Biochemist: Which surface of our target, a lipocalin family protein from Flavobacteriaceae, does this antibody Fv cover?

The target is: MKKLILLLTAVTLTFTSCSSDDDNPPIQEVEEDAFVGVWSLSKALLNDNELPIDDCDVQSNFTIKSNGTFVESSYTTTAAGTCESDFADAGTWENLGNNTYKLKYDADEDGDTYQEDVAVNTESFSIFYDDPYIYVFTKN

The starting Fv is: VH: EVQLQQSGAELVKPGASVKLSCKASGYTFTDYSMHWVKQRPGRGLEWIGRINPKKGSKKYNLKFKSKATLTVDKPSSTAYMQLSSLTSEDSAVYYCARENKELLPAFAYWGQGTTLTVSS VL: QAVVTQESALTTSPGETVTLTCRSSTGAGAAEHFANWVQEKPRHLFTGLIGGGSNRLPGVPARFSGSLIGNKAALTITGAQTEDEAIYFCALPLPNRYVFGGGTKLTVL

This is the structural model for those sequences.
Amino acid sequence: MKKLILLLTAVTLTFTSCSSDDDNPPIQEVEEDAFVGVWSLSKALLNDNELPIDDCDVQSNFTIKSNGTFVESSYTTTAAGTCESDFADAGTWENLGNNTYKLKYDADEDGDTYQEDVAVNTESFSIFYDDPYIYVFTKN
Amino acid sequence: EVQLQQSGAELVKPGASVKLSCKASGYTFTDYSMHWVKQRPGRGLEWIGRINPKKGSKKYNLKFKSKATLTVDKPSSTAYMQLSSLTSEDSAVYYCARENKELLPAFAYWGQGTTLTVSS
Amino acid sequence: QAVVTQESALTTSPGETVTLTCRSSTGAGAAEHFANWVQEKPRHLFTGLIGGGSNRLPGVPARFSGSLIGNKAALTITGAQTEDEAIYFCALPLPNRYVFGGGTKLTVL
């Protein structure tokens, strides 16, 4: 059975009794998945050529939450020169191992769903779903 | 030969919706994104958005995000654009255009255009 | 959002070389490296000419060339012909969007 949602691995508080002098249980630390965080647009490619990006474009981000959800927020400079929200999409994510993650978008207004597996390299990942457009996001 | 055949002219009343079509032939429909463009006299061209028929991803110009809805029907190789809550500002000629990803993206092939007139 | 500026009209003669330009309001020249050029002939006949700044599309006559001149994208017609009379649009690619210029009406007399 595949995992449908990767919540950050459940934290187990482990209590270990020490010998005669220490009754305090050990505290089991919970490590948040390295994917959790905010990842900002750092590069846009069209057919492998870098497109220019401005200060508003870099506001675009994925917010990866510990509860197994994400939000993708896009920003663009309007004709008036102001930076405004372009779109926002949401979904769930799952750790597949080997620095690979699944992003599963919520169904759109037509009921269509989309998912993409991303590889996190160093502290970046790329979105390929809009081929030939590739968007690279870097962790804040 | 790549051909994009658009639906015929539309005369509609304010407040209505309309669905324009663009039937593609001469290539594998799912291999290329389809763009939609608006033309009003004296106002040049405005990019509305694009749809990737293989993956279903869609991108919209912010100006058109609440106005236009892009869809495809893969079996018929047809792209659609629905325009909602029509006003006189929506009166224009609308084009579908296929990109050419083999030679860097471009608006390589265009449909003949569909004229939309919104009048009371 | 960026405004893309083109000459509103140009006049040339058969056999002459003419250059059309295209520049974003931000002026840095980066998006201009990837300009797309499209020709509109009467009765809404649109034809793609150039993609990615300089790549001539299949079937486009060799007299059409795309380049970057300073911070402007340029479409050059070397040896203009009477059938080149048309409106020429550039489009500059940006992340998640394209911005069209206002178009240049080219008259060939």

Structural biologist: Mostly strands and loops, where Leu46, Tyr129, Tyr133 and Tyr135 offer packing surfaces alongside acidic residues such as Asp57, Asp108 and Asp130. All structures and binding outcomes here come from a predictive model, not from measurement. Numbering is sequential along each chain; binder residues carry VH or VL, and the rest are the target's.

Biochemist: What happens with VH Lys55Gly, VL Pro95Glu and VL Arg97Gly?

Structural biologist: VH Lys55 touches Tyr114, Phe128 and Tyr129, VL Pro95 rests on Ala44 and Ile53, and VL Arg97 engages Asp57 and Thr76. Predicted binding is far weaker. No reliable pose emerges, but removing positive charges and adding a negative one probably suits this acidic surface poorly.

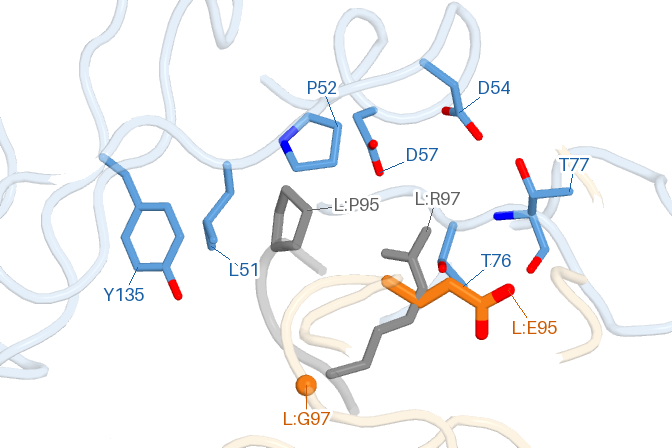
VL Pro95Glu and Arg97Gly are overlaid on the earlier pose near Asp57 and Thr76, with old side chains gray, new ones orange and target residues blue. In every panel, a dashed line is a polar contact in that particular model; the description keeps to bonds found in a majority of the models.

Biochemist: And VH Gly56Asn, in CDR-H2?

Structural biologist: The glycine has no stable contact, and replacing it is expected to hurt. Asparagine reaches Asp112, while VL Gln1 loses a backbone hydrogen bond to Thr77, possibly a poor trade.

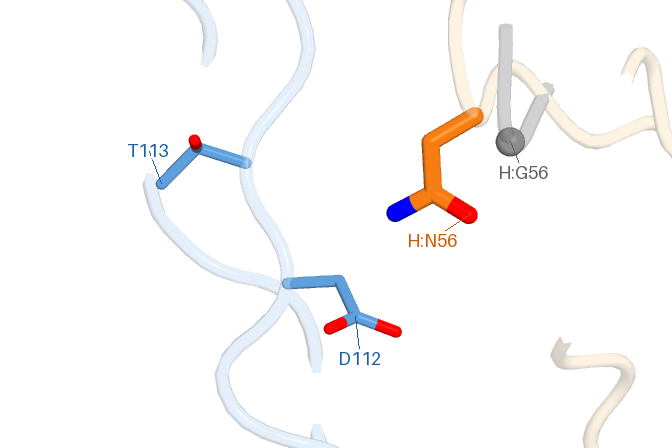
VH Gly56Asn is shown with Asp112 and Thr113.

Biochemist: Suppose VH Gly56Asn comes with VH Asn100Asp?

Structural biologist: Neither original residue holds the target steadily. The pair is computed to be unfavorable. Neither replacement engages it either, and VH Lys55 and VH Ser57 stop packing against Tyr129, suggesting a loosened CDR-H2.

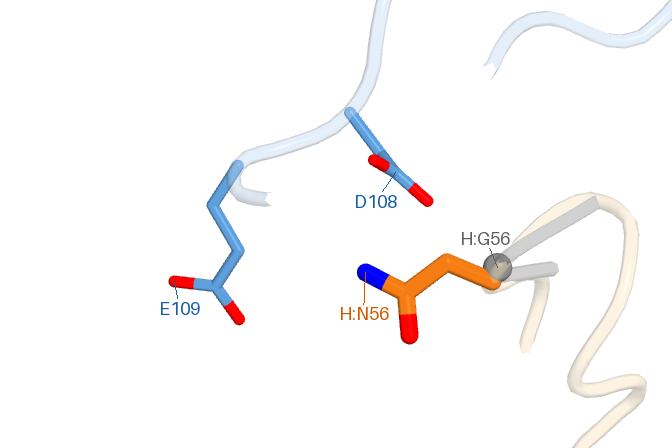
VH Gly56Asn appears near Asp108 and Glu109, with the old binder overlaid on the new pose.

Biochemist: What about VL Asn96Phe, in CDR-L3?

Structural biologist: The asparagine lies against Tyr135 and hydrogen-bonds to it. The substitution is predicted to be neutral. Phenylalanine meets Tyr129 and Tyr135, bonding to the latter through its backbone, but lost CDR-H2 contacts with Phe128 and Tyr129 may offset that.

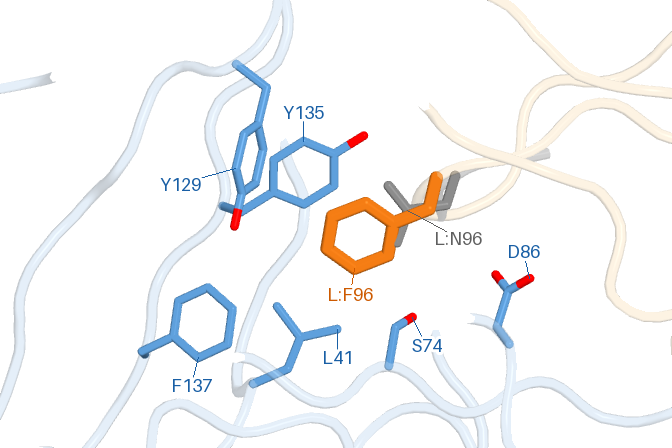
VL Asn96Phe is shown with Tyr129 and Tyr135.

Biochemist: And VL Asn96Phe together with VL Tyr98Trp and VH Glu102Asp?

Structural biologist: VL Asn96 contacts Tyr135, VL Tyr98 packs and hydrogen-bonds with Tyr133, and VH Glu102 has no steady partner. This candidate is expected to enhance affinity and becomes the running best. Phenylalanine touches Leu41, Tyr129 and Tyr135, tryptophan keeps the Tyr133 bond, and aspartate stays unengaged. The aromatics may fit well together, though no single substitution can take the credit.

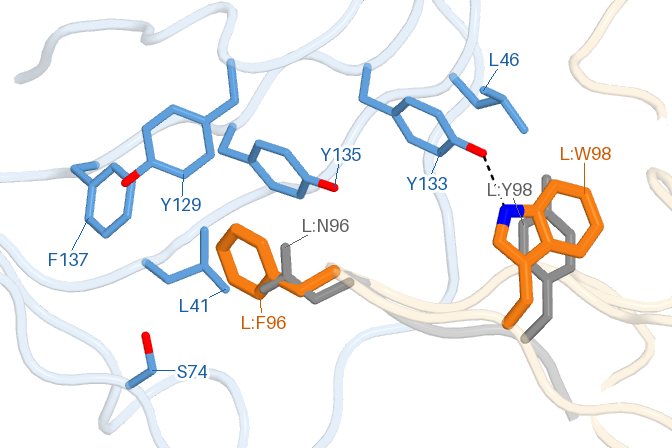
VL Asn96Phe and Tyr98Trp appear with Leu41, Tyr129, Tyr133 and Tyr135.

Biochemist: From there, what does VL Phe96Gln do?

Structural biologist: It removes the ring lying against Leu41, Tyr129 and Tyr135, and predicted binding is much weaker. Glutamine hydrogen-bonds to Ser74 instead, and VH Ser57 lets go of Tyr114 and Tyr129. A polar bond apparently cannot replace that aromatic packing.

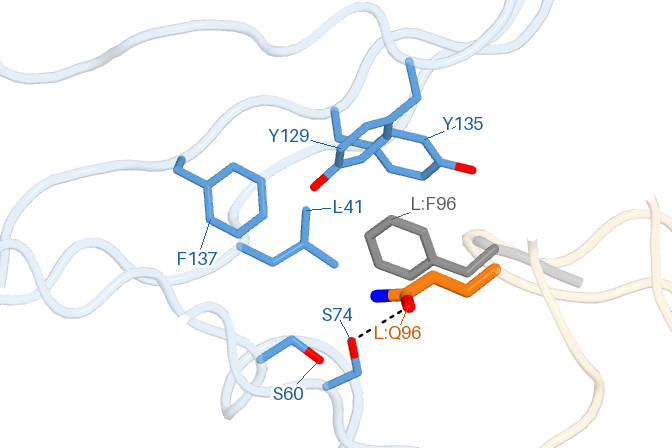
VL Phe96Gln is shown with Ser74, Tyr129 and Tyr135.

Biochemist: How about VH Ser33Asp, VH Pro105Val and VL Phe34Trp?

Structural biologist: VH Ser33 grazes Asp130, VH Pro105 touches Leu46 and Pro132, and VL Phe34 covers Leu46, Asn49 and Leu51. The set is predicted to be strongly deleterious. Valine disengages, tryptophan misses Leu51, and VH Arg50 switches its salt bridge from Asp130 to Asp131. The new aspartate may repel Asp130.

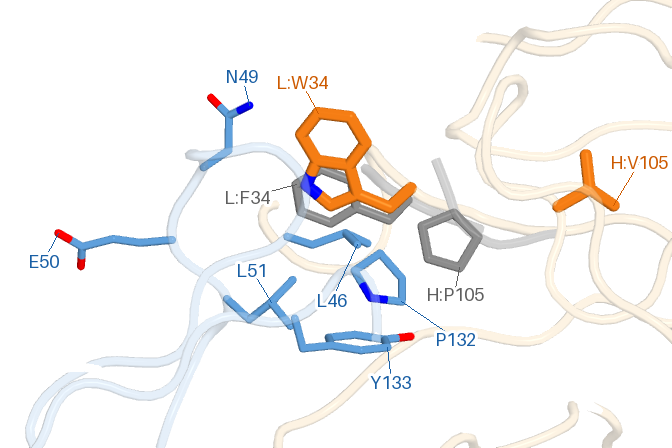
VL Phe34Trp and VH Pro105Val appear with Leu46, Asn49 and Pro132.

Biochemist: What of VH Lys55Arg, VL Ala31Thr and VL Pro95Val?

Structural biologist: VH Lys55 contacts Tyr114, Phe128 and Asp131, VL Ala31 touches Pro52, and VL Pro95 meets Ala44 and Asp57. Predicted binding is essentially unchanged, so none is kept. Arginine moves to Tyr129, while threonine and valine retain the old partners, perhaps because charge is preserved and sizes change modestly.

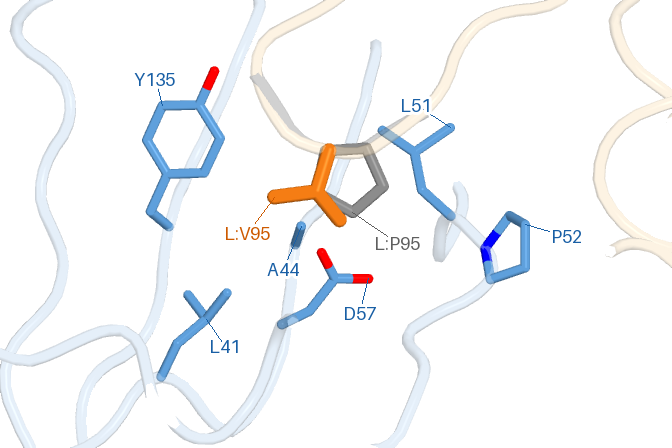
VL Pro95Val is shown with Ala44 and Asp57.

Biochemist: And VL Phe34Gln alone, in CDR-L1?

Structural biologist: That ring sits against Leu46, Asn49 and Leu51. The substitution is expected to help and joins the running best. Glutamine keeps Leu46, while VL Leu94 gains Pro52 and VL Trp98 gains Leu46. A slimmer, flexible side chain may let CDR-L3 settle onto this patch.

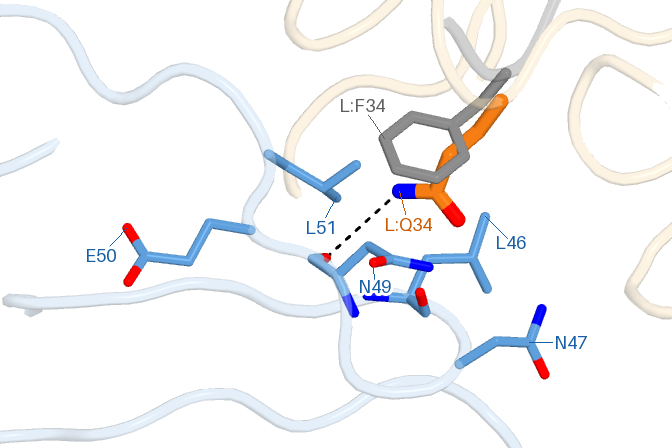
VL Phe34Gln appears with Leu46, Asn49 and Leu51.

Biochemist: What follows from VH Arg50Lys with VL Phe96Leu?

Structural biologist: VH Arg50 forms a salt bridge with Asp130 and leans on Tyr133; VL Phe96 touches Tyr129 and Tyr135. The pair is expected to reduce affinity sharply. Lysine hardly reaches Asp130, and leucine exchanges Tyr129 for Phe87. Keeping charge and hydrophobicity seems insufficient without the reach and flat shapes of the originals.

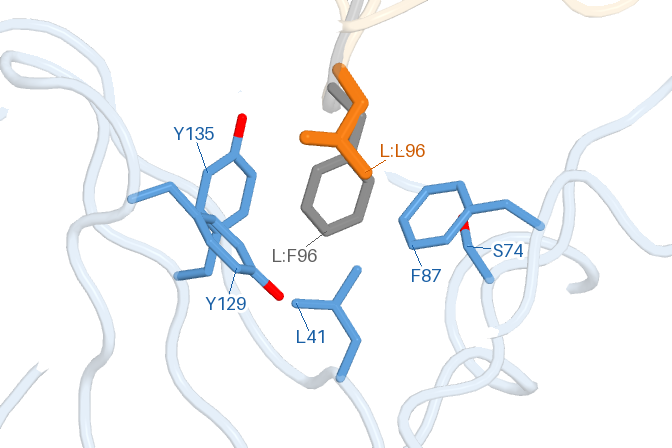
VL Phe96Leu is shown with Phe87, Tyr129 and Tyr135.

Biochemist: How do VH Gly56Thr and VL Leu94Ile fare?

Structural biologist: The glycine brushes Tyr114, and the leucine rests on Pro52. Predicted binding is weaker. Threonine reaches Asp112, but isoleucine leaves Pro52 and only skims Leu51. Branching close to the backbone may fit poorly at either site.

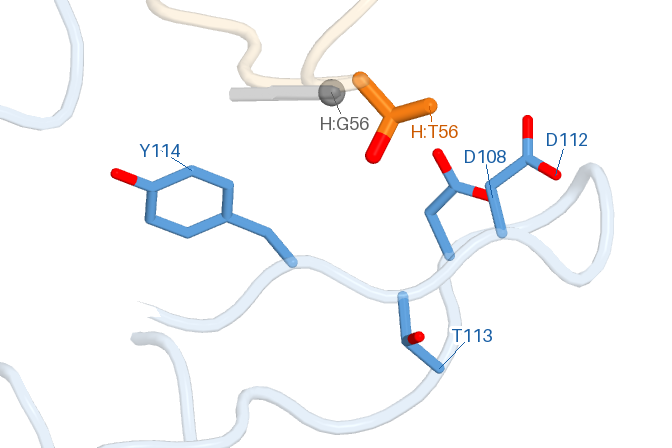
VH Gly56Thr appears with Asp112 and Tyr114.

Biochemist: And VH His35Arg, VH Lys59Leu and VL Arg97Val?

Structural biologist: VH His35 has no stable contact, VH Lys59 lies against Phe87 and Tyr129, and VL Arg97 hydrogen-bonds to Thr76. This candidate is computed to be highly unfavorable. The new arginine and valine find no partner, and leucine merely grazes Phe87 and Asp130. Shortening the long, basic contact residues plausibly contributes.

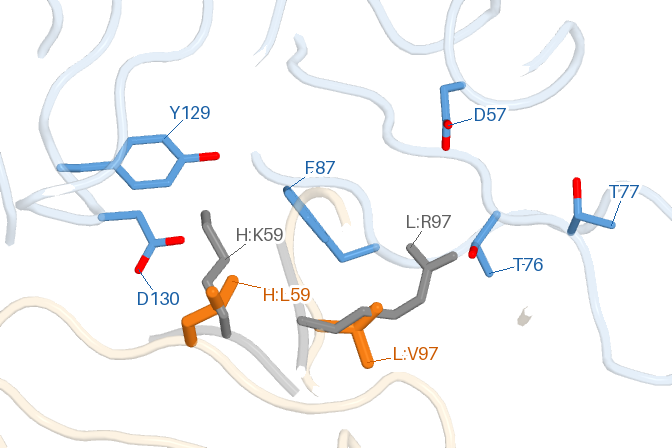
VH Lys59Leu and VL Arg97Val are shown with Thr76, Phe87 and Tyr129.

Biochemist: What about VH Glu99Thr, VH Lys101Pro and VL Pro95Val?

Structural biologist: VH Glu99 lightly touches Asp131 and Tyr133, VH Lys101 has no steady partner, and VL Pro95 sits on Ala44. The combination is expected to hurt considerably. Neither new VH residue engages, valine shifts to Tyr135, and VL Trp98 loses Leu46. That valine appeared in a neutral candidate, so I suspect a distorted CDR-H3.

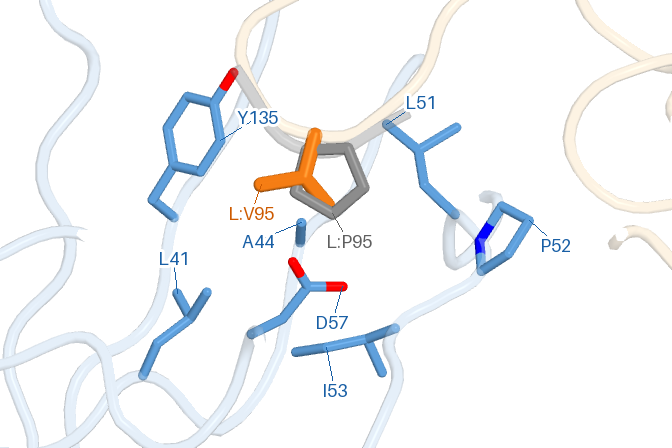
VL Pro95Val appears with Ala44 and Tyr135.

Biochemist: Suppose we take VH Leu104Arg and VL Pro95Met?

Structural biologist: The leucine just reaches Asn47, and the proline contacts Ala44. Predicted binding is far weaker. Yet arginine packs against Asn47, and methionine spreads across Leu41, Ala44, Ile53, Asp57 and Tyr135. The bulk may displace the Fv, since VH Lys58 loses its salt bridge to Asp112 and VL Ala30 leaves Pro52.

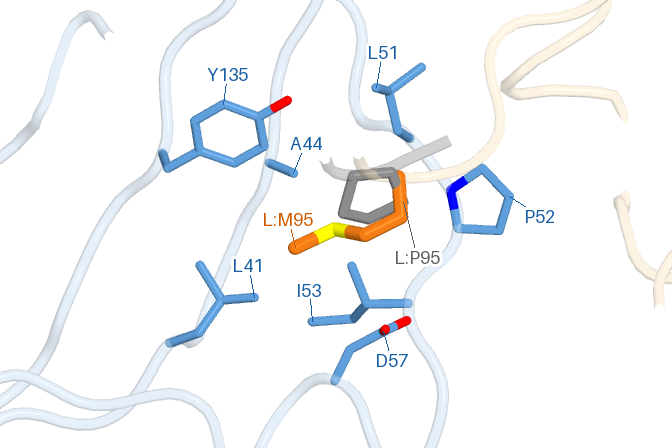
VL Pro95Met is shown with Leu41, Ala44, Ile53 and Tyr135.

Biochemist: And VH Gly56Asn with VL His33Ile?

Structural biologist: The glycine skims Tyr114, and the histidine skims Asn49. The pair is predicted to be beneficial and enters the running best. Asparagine meets Asp112, while isoleucine has no stable contact. VH Gly56Asn was unfavorable alone earlier, so the isoleucine or the changed background may matter; the contacts don't explain the gain.

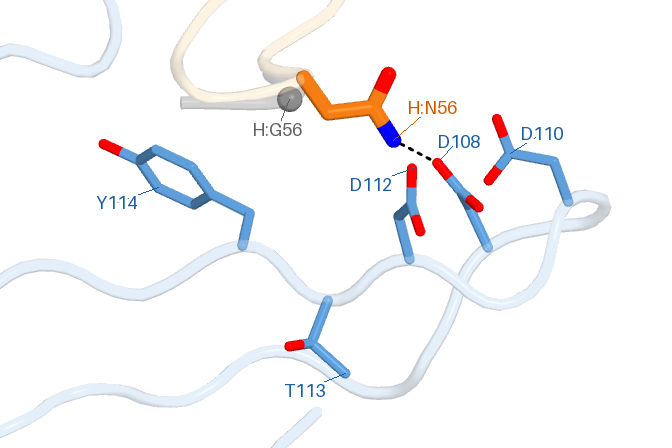
VH Gly56Asn appears with Asp112 and Tyr114.

Biochemist: What do VH Arg50Gly and VL Leu94Phe do?

Structural biologist: The arginine holds Asp130 and Tyr133, and the leucine touches Pro52. This candidate is expected to reduce affinity. Phenylalanine keeps Pro52, but glycine contacts nothing steadily, making the missing arginine the likelier cause.

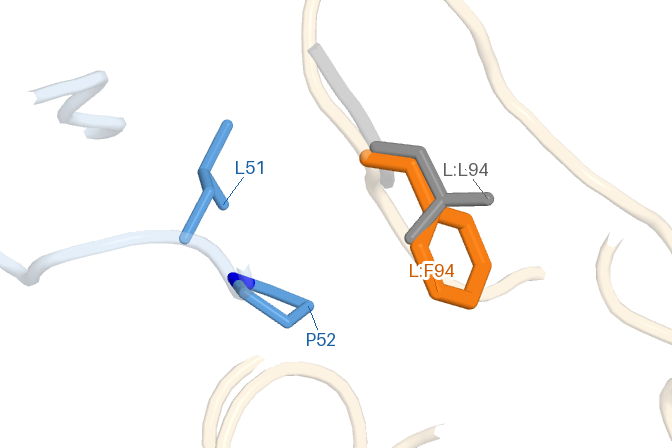
VL Leu94Phe is shown with Leu51 and Pro52.

Biochemist: How about VH Asn56Gln and VH Leu104Ile?

Structural biologist: The originals rest against Asp112 and Asn47, respectively. The pair is computed to be neutral, and the running best stands. Both replacements keep those partners, which suggests tolerance of similar side chains.

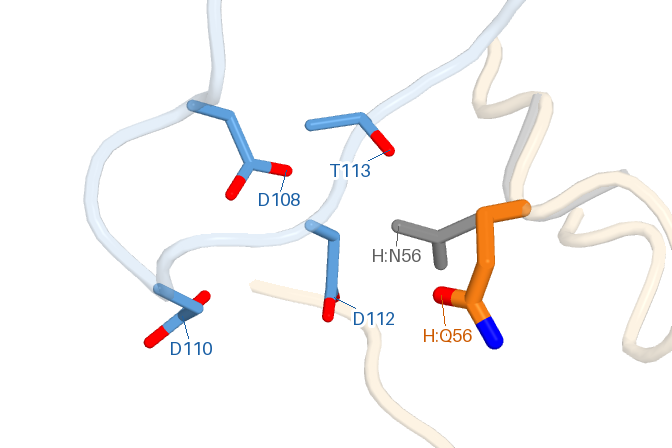
VH Asn56Gln appears with Asp110 and Asp112.

Biochemist: Which design is best overall?

Structural biologist: The one with VH Gly56Asn and Glu102Asp, plus VL His33Ile, Phe34Gln, Asn96Phe and Tyr98Trp. Its predicted binding is far stronger than the starting Fv's, with a confidently modelled interface.

Its sequence is: VH: EVQLQQSGAELVKPGASVKLSCKASGYTFTDYSMHWVKQRPGRGLEWIGRINPKKNSKKYNLKFKSKATLTVDKPSSTAYMQLSSLTSEDSAVYYCARENKDLLPAFAYWGQGTTLTVSS VL: QAVVTQESALTTSPGETVTLTCRSSTGAGAAEIQANWVQEKPRHLFTGLIGGGSNRLPGVPARFSGSLIGNKAALTITGAQTEDEAIYFCALPLPFRWVFGGGTKLTVL

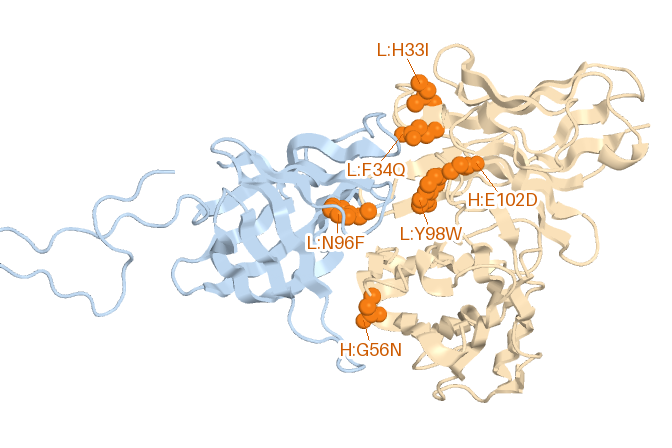
The final complex shows the target in pale blue, the binder in pale orange and the changed side chains as orange spheres.

Biochemist: So what does this target want from a binder?

Structural biologist: The predictions favor aromatics against its tyrosines: VL Phe96 on Tyr129 and Tyr135, alongside VL Trp98 bonding to Tyr133 and touching Leu46. Nearby they prefer VL Gln34 to phenylalanine; in the final model it hydrogen-bonds to the backbone of Leu46 and Asn49. They also favor keeping VH Arg50 paired with Asp130, long basic residues at VH 58, VH 59 and VL 97, and a compact residue at VL 95, though that evidence comes from contacts and combined substitutions. Asparagine at VH 56 depends on context.

They argue against glutamine at VL 96 and, less directly, against stripping basic contact residues, adding acid beside Asp130, crowding VL 95 or putting proline at VH 101. Extra local contacts may not pay when others are lost across the interface.